# A nanobody against 2-hydroxychromene-2-carboxylate isomerase

Target, the isomerase from Hyphomonadaceae: MAGQVEFYFDYVSPMSYFGFHRVLDLQARTGCEVIWRPMFLGAVMKATGNRPPGVVEAKRNYFFVDTVRHAKRFDLPFTFNPHFPFDSRKALNITASLLEDDALIPFMKGMFHHSWGEPKNLADEAVLRDVLTGDGFCTDQFMARADATENAEIISEFTKMGLEHGIFGAPSFVVGNEMYFGQDRIDFVEDALTEKSWIR

Starting nanobody (VHH, 120 residues): EVQLVESGGGVVQPGRSLRLSCAASGFILKYKRMHWVRQAPGKGLEWIGWIFVGGLTYYNPSLKSLVTISRDDSTNTLYLQMNSLRAEDTAIYYCARRKGGSIENPTLYWGKGTLVTVSS

Co-folded model of the target and the binder:
Amino acid sequence: MAGQVEFYFDYVSPMSYFGFHRVLDLQARTGCEVIWRPMFLGAVMKATGNRPPGVVEAKRNYFFVDTVRHAKRFDLPFTFNPHFPFDSRKALNITASLLEDDALIPFMKGMFHHSWGEPKNLADEAVLRDVLTGDGFCTDQFMARADATENAEIISEFTKMGLEHGIFGAPSFVVGNEMYFGQDRIDFVEDALTEKSWIR
Amino acid sequence: EVQLVESGGGVVQPGRSLRLSCAASGFILKYKRMHWVRQAPGKGLEWIGWIFVGGLTYYNPSLKSLVTISRDDSTNTLYLQMNSLRAEDTAIYYCARRKGGSIENPTLYWGKGTLVTVSS
Repeated sequence: MAGQVEFYFDYVSPMSYFGFHRVLDLQARTGCEVIWRPMFLGAVMKATGNRPPGVVEAKRNYFFVDTVRHAKRFDLPFTFNPHFPFDSRKALNITASLLEDDALIPFMKGMFHHSWGEPKNLADEAVLRDVLTGDGFCTDQFMARADATENAEIISEFTKMGLEHGIFGAPSFVVGNEMYFGQDRIDFVEDALTEKSWIR
Repeated sequence: EVQLVESGGGVVQPGRSLRLSCAASGFILKYKRMHWVRQAPGKGLEWIGWIFVGGLTYYNPSLKSLVTISRDDSTNTLYLQMNSLRAEDTAIYYCARRKGGSIENPTLYWGKGTLVTVSS
């Protein structure tokens, strides 16, 4: 019996890129339902006082090594985005508009790829438009979704919900009322899912 | 299997209020965006509004002052409160959830609908 896991993420987080692929693998292996929670990492860090590892030199050096290790282990293309930390809000808003659309997974794959696989400045509107066109999406329609207030409100609500669960960074996973921080906690997430069966 | 069952319709007088229910089974309602839609006799579908996670709601601007969508997570039930009913509110009312598809060709789960007739 498969359970549900909420996946809180932001495209600006390279660990969310690894977490995204890992949670898809978990879904494929276990049949769990992934509840996608795009949220604004900047607001989470402001609300909690969390600081990026880059403010401490030793942590920054470790972070770069660690991301290369994860990319190698998971056989994922990875180049650190030179525009980091880019404003991901337009991409997040589009994601919110797609939560029930068959384009959701392909779209998120594209946004993570253009954030960390072949990095681009997704905060630049012309760049985002080019990416949408190249990935086969309806560019004008998707850009309108990026600017729609209702989608920004969904991102704000998911950010608030994440904070209520105790998140302080990305990616974060929630199973029931228990929060797990980091893509490298997926084994604990899997354990929690096998101990919580769906009755239905 | 996903099922949606509307209830609470009937004949009501103009100016009165009515609350419709939608019992959901086969999924956890609070995790899904849920819609209310209506179809007046001989007319197309008219979107009323949706409710989503955290109770966030959006309404058709022409109906916003007349309707409220809510839910009870403990009973997995969706509600539509309608106030100051008029003859033009006579319709079959449906709750719906998106199953999949594209923006242009959505696939939906529908209930069977509940008829509301506003007449004296």

The site on the target includes an acidic loop (Glu100, Asp101, Asp102), a strand surface around Gln4, Glu33 and Ile35, and a helix where glutamates flank hydrophobic Ile154, Phe158 and Met161. Numbering runs sequentially along each chain and follows no antibody scheme.

All structures here, and all verdicts on whether a change strengthens, weakens or maintains binding, are computed rather than measured. Each round modifies the incumbent, the best design so far, and is compared with it.

## CDR2 and the helix glutamates

Round 1 places Gly55Arg in the starting design, and the prediction is that it favors binding. Neither glycine nor arginine holds a steady contact in this model, although binder Val53 gains packing against target Glu157. General attraction to the acidic helix may help, but the contacts do not establish a cause. Arg55 is carried forward.

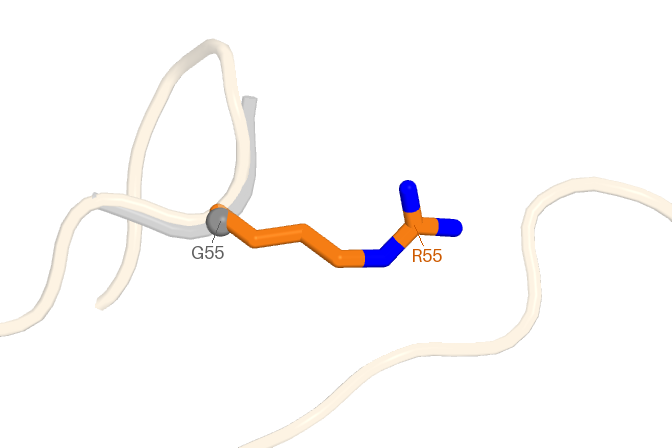
Gly55Arg, with the old residue in gray and the new in orange; target residues, blue in close-ups, are too distant to be drawn here. Each close-up shows one of several predicted models, with close polar atoms joined by dashes; the text goes by what most predictions agree on, which may be fewer bonds.

In round 2, grafting Tyr58Lys onto the incumbent improves its predicted grip. The tyrosine rests against target Glu150 and hydrogen-bonds to Glu153, whereas the lysine forms a salt bridge with Glu150. A positive charge appears to suit this acidic patch better than an aromatic ring. Lys58 is kept.

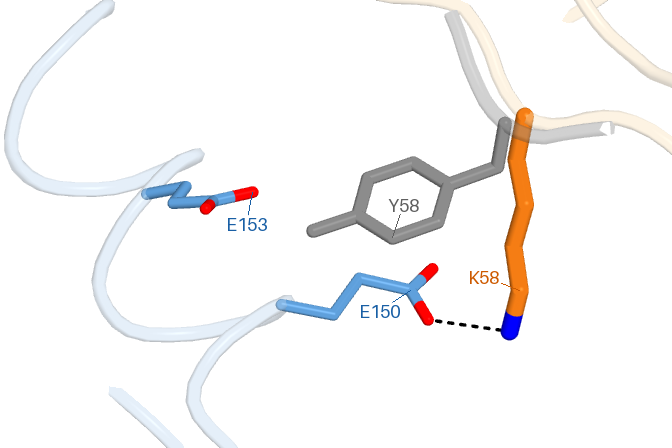
Tyr58Lys with target Glu150 and Glu153.

## CDR3 and the acidic loop

Computed affinity following Gly100Lys, in round 3, turns out about the same. The glycine only grazes target Glu100 and Asp102, while the lysine lies against Glu100 and Asp101. Binder Gly101 gains a backbone hydrogen bond with target Glu100 but loses one to Asp102, so the changes may offset each other. The incumbent keeps Gly100.

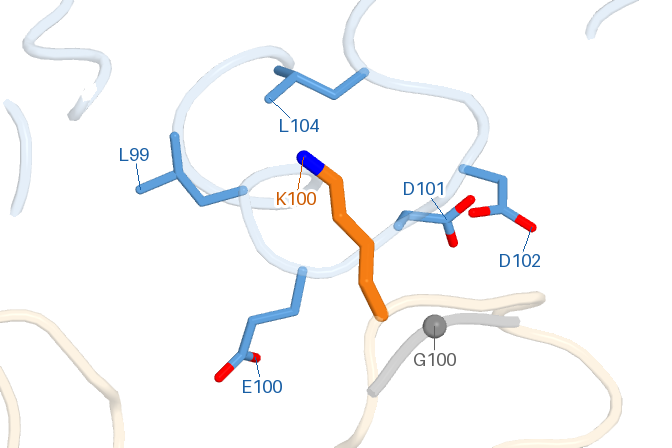
Gly100Lys with target Leu99, Glu100, Asp101, Asp102 and Leu104.

In round 4, the binding prediction for Gly100Asp is a loss. The aspartate sits against target Glu100, binder Gly101 makes the same exchange of hydrogen bonds as in round 3, and binder Lys58 adds packing with target Glu150. Since lysine is tolerated at position 100, the likely problem is a negative charge facing an acidic loop. Gly100 stays.

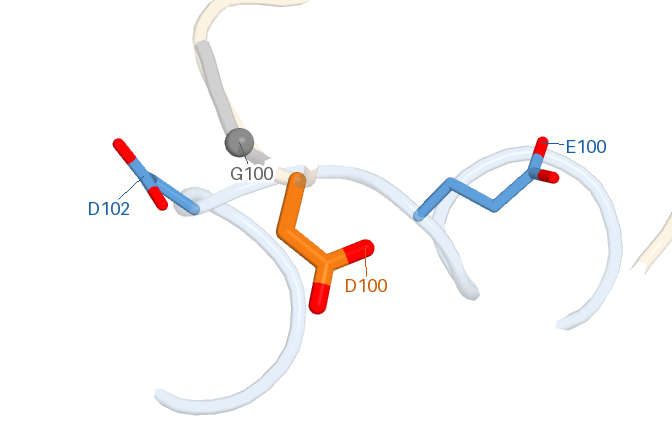
Gly100Asp with target Glu100 and Asp102.

The substitution in round 5 is Arg98His, and modelled binding improves relative to the incumbent. Both residues lie against target Glu100 and hydrogen-bond to its backbone. The only new feature is that binder Glu104 approaches the like-charged target Asp101, so the contacts do not explain the gain. His98 is carried forward.

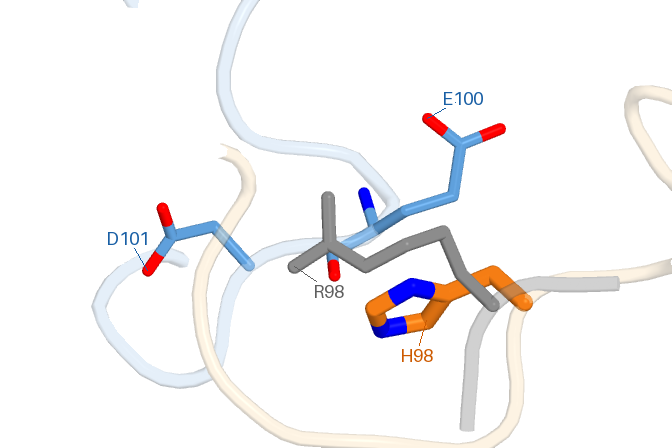
Arg98His with target Glu100 and Asp101.

Judged against the incumbent, the Gly101Ile variant of round 6 has a far looser predicted hold. The glycine's backbone hydrogen-bonds to the backbone of target Asp102, but isoleucine only brushes Leu99, Asp101 and Asp102. The disruption spreads: binder His98 loses its hydrogen bond to target Glu100, and binder Ile103 loses its bond and packing with target Asp101. A side chain here probably prevents the close backbone approach that glycine allows. The substitution is dropped.

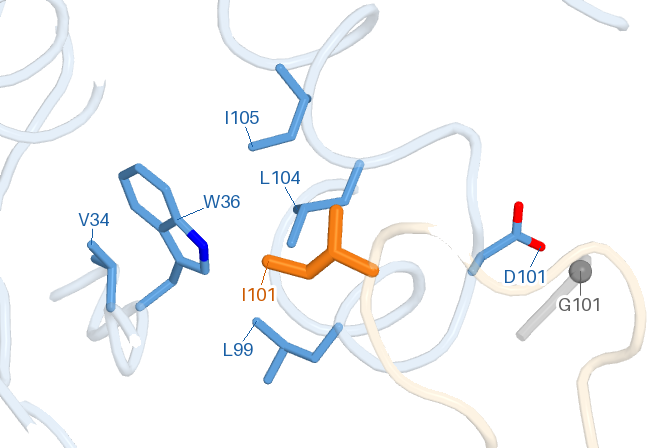
Gly101Ile, with the old binder laid onto the new pose, among target residues including Leu99, Asp101 and Leu104.

Ser102Asp, placed in the incumbent in round 7, seems unfavorable to computed binding. Serine and aspartate both make only glancing contact with target Asp101, and binder Glu104 is no longer close to that residue. Repulsion between the new carboxylate and the acidic loop is plausible, since charges interact without touching. Ser102 stays.

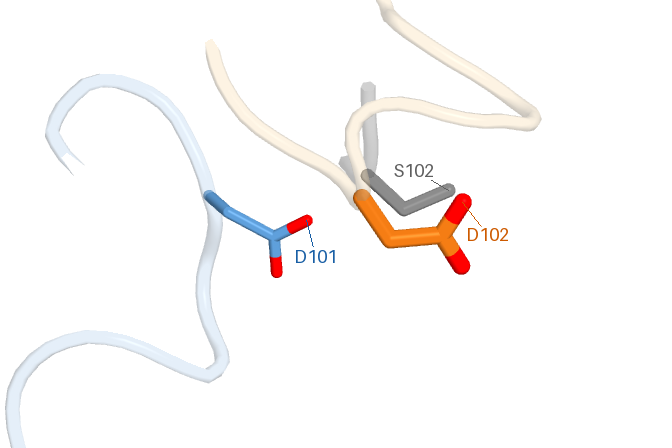
Ser102Asp with target Asp101.

In round 8, introducing Ser102Asn leaves the predicted grip essentially unchanged. Asparagine, like serine, just skims target Asp101, though binder Ile103 loses its packing there. Asparagine is close to aspartate in size but neutral, which points to charge as the trouble in round 7. The incumbent stands.

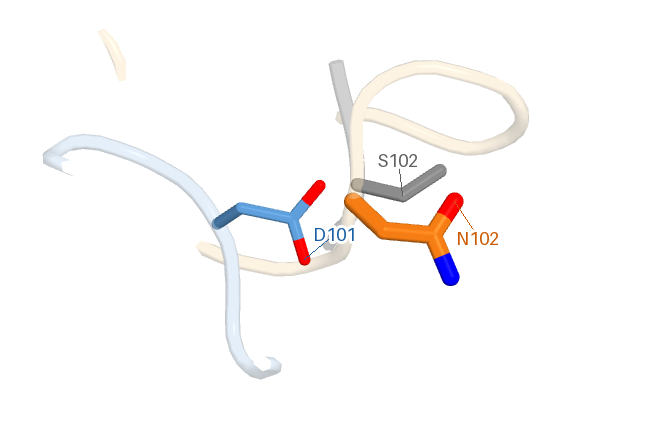
Ser102Asn with target Asp101.

## CDR1 between the strands and the loop

Modelled affinity after Tyr31Ser, in round 9, comes out lower. The tyrosine spreads across target Gln4, Glu6 and Ile35, while serine scarcely reaches Gln4. Serine retains a hydroxyl, so the ring's reach and broad surface are probably what matter on these strands. Tyr31 is retained.

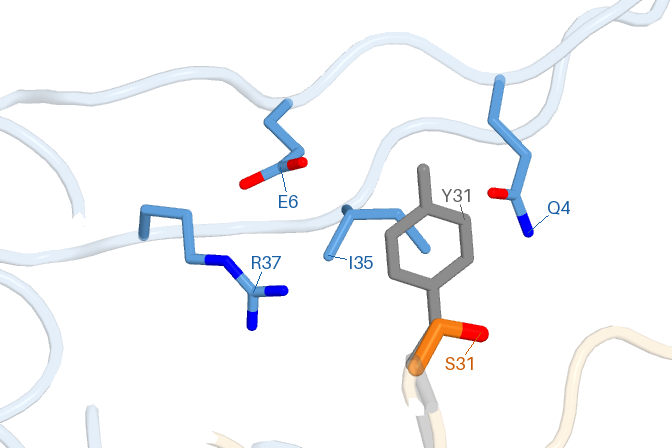
Tyr31Ser with target Gln4, Glu6, Ile35 and Arg37.

For Arg33Lys in round 10, the computed verdict on binding is a loss. Both side chains lie against target Glu100, but only arginine forms a salt bridge with it. Positive charge alone appears insufficient, and arginine's greater length and broad guanidinium group may be needed to engage the carboxylate. Arg33 stays.

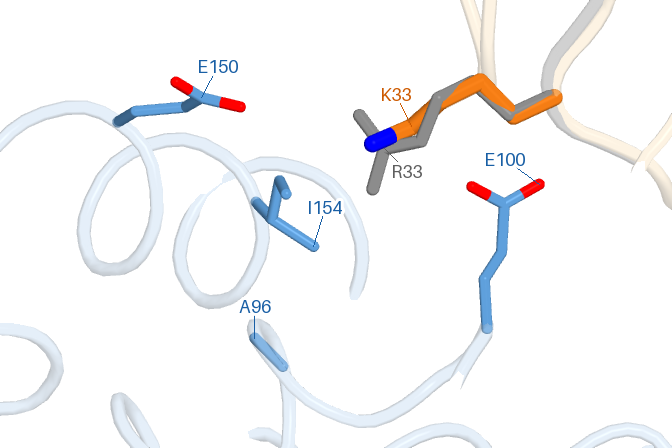
Arg33Lys with target Ala96, Glu100, Glu150 and Ile154.

## The CDR3 backbone

Round 11 tries Gly101Arg, and predicted binding weakens relative to the incumbent. Backbone pairing with target Asp102 gives way to faint contacts with Glu100, Asp101 and Asp102. Binder His98 loses its hydrogen bond to target Glu100, and binder Glu104 parts from both target Asp101 and its salt-bridge partner, Arg145. Even a complementary charge fails to replace glycine, which supports the idea that this position needs small size or backbone freedom. Gly101 is retained.

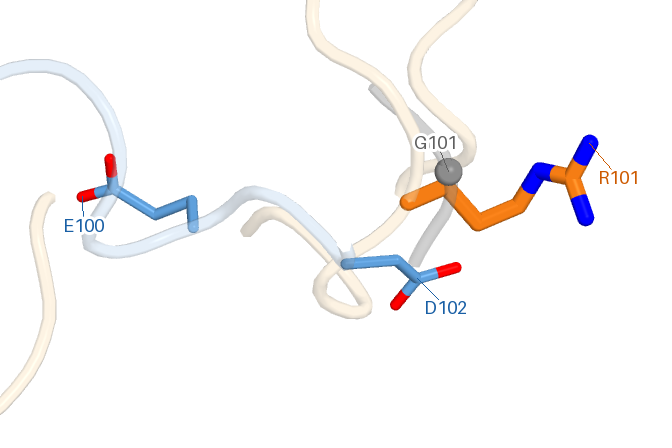
Gly101Arg with target Glu100 and Asp102.

## CDR2 and the hydrophobic face of the helix

Round 12 combines Phe52Leu and Val53Ile, and the modelled hold is firmer than the incumbent's. Leu52 keeps the phenylalanine's contacts with target Ile154 and Phe158 but gives up Leu99. Ile53 meets the same target residues as valine (Glu157, Phe158 and Met161), and binder Leu56 gains packing against target Glu153. A smaller side chain beside a larger one may fit the helix more closely, but neither substitution is tested alone, so neither can take the credit. Both are carried forward.

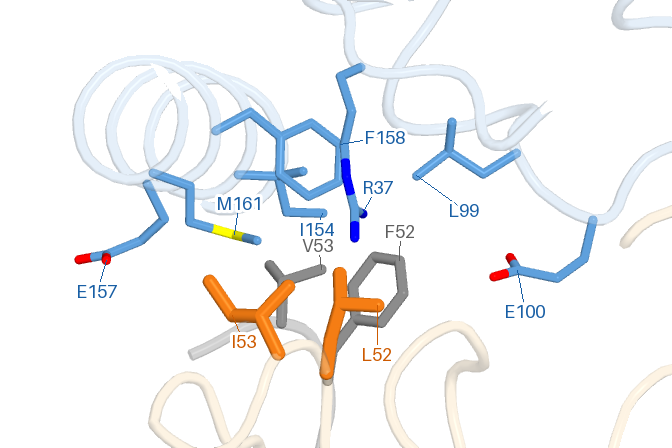
Phe52Leu and Val53Ile with target residues including Leu99, Ile154, Glu157, Phe158 and Met161.

## CDR3 beside target Asp101

Placed together in the incumbent in round 13, Ser102Asp and Ile103Pro appear strongly unfavorable to predicted binding. Beforehand, binder Ser102 grazes target Asp101, while Ile103 rests against it and hydrogen-bonds to it through the backbone. The variant cannot be placed reliably on the target, so its contacts cannot be read, and this round alone does not divide the blame. The pair is dropped.

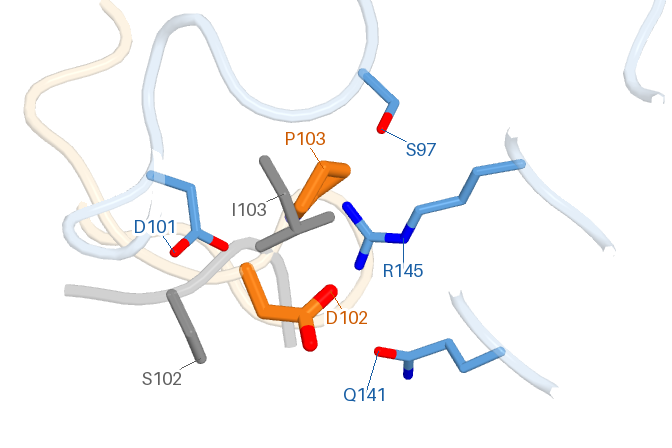
Ser102Asp and Ile103Pro with target Ser97, Asp101, Gln141 and Arg145.

In round 14, grafting Ile103Pro alone onto the incumbent loosens its computed grip. Proline makes no lasting contact where isoleucine engages target Asp101. Binder Gly101 also loses its hydrogen bonds to target Asp102, binder Trp50 leaves target Glu150, and binder Glu104 comes near that like-charged residue. Proline lacks an amide hydrogen and restricts the backbone, either of which could upset the pairing of the loops. The loss is smaller than in round 13, consistent with Ser102Asp adding its own cost there. Ile103 stays.

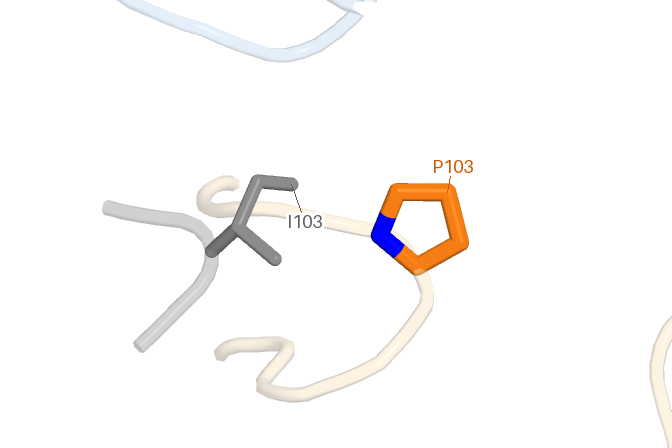
Ile103Pro, with the old binder laid onto the new pose and no target residue near enough to be drawn.

## CDR1 and CDR3 at target Glu33 and Glu100

Predicted affinity following Lys32Tyr and His98Arg, in round 15, turns out far lower. Tyr32 replaces the lysine's salt bridge to target Glu33 with a hydrogen bond and packing. Arg98 lies against target Glu100, as histidine does, and adds a hydrogen bond to its backbone that the current incumbent lacks. Elsewhere, binder Ile103 loses its packing with target Asp101, and binder Glu104 moves away from Asp101 and loses its salt bridge to target Arg145.

His98Arg reverses round 5 and so may contribute, as may the lost charge pair at position 32, but their shares are unknown. Neither substitution is kept.

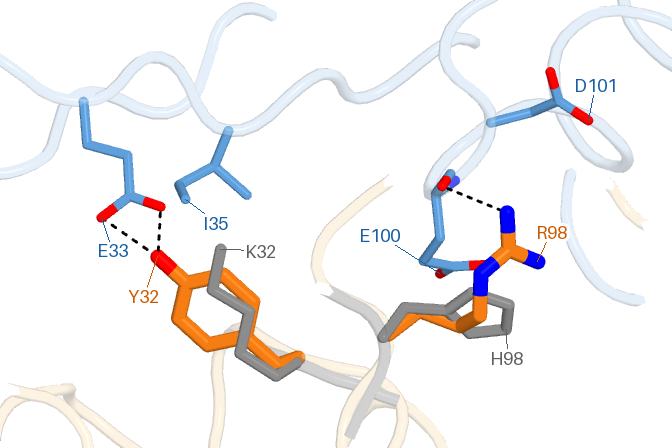
Lys32Tyr and His98Arg with target Glu33, Ile35, Glu100 and Asp101.

## The whole interface

The best design overall comes from round 12. It carries Phe52Leu, Val53Ile, Gly55Arg, Tyr58Lys and Arg98His, has a confidently modelled interface, and is predicted to bind far better than the start.

Final sequence: EVQLVESGGGVVQPGRSLRLSCAASGFILKYKRMHWVRQAPGKGLEWIGWILIGRLTKYNPSLKSLVTISRDDSTNTLYLQMNSLRAEDTAIYYCARHKGGSIENPTLYWGKGTLVTVSS

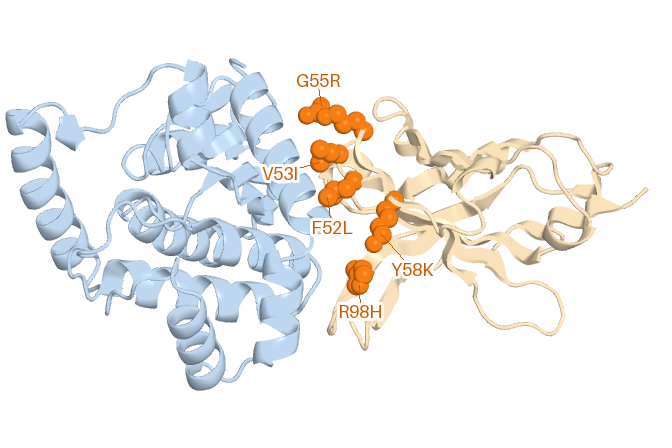
The final complex, with the target in pale blue, the binder in pale orange and side chains that differ from the start as orange spheres.

The predictions favor positive side chains that reach the target's glutamates. In the final model, binder Lys32 pairs with target Glu33, Arg33 with Glu100 and Glu150, and Lys58 with Glu150. Binder Arg55, which has no steady partner when introduced, bridges to target Glu157 and Glu164.

For packing, they favor aliphatic Leu52 and Ile53 together on the helix, alongside binder Trp50 and Leu56, and a large aromatic residue at binder position 31 over the strands. In CDR3 they prefer histidine to arginine at 98, with Gly101 and Ile103 making backbone hydrogen bonds to the acidic loop.

Extra positive charge is not always useful, as lysine at binder position 100 brings no predicted gain. The changes to avoid in the binder are aspartate at 100 or 102, a bulky side chain at 101, proline at 103, serine at 31, lysine at 33, and tyrosine at 32 combined with arginine at 98.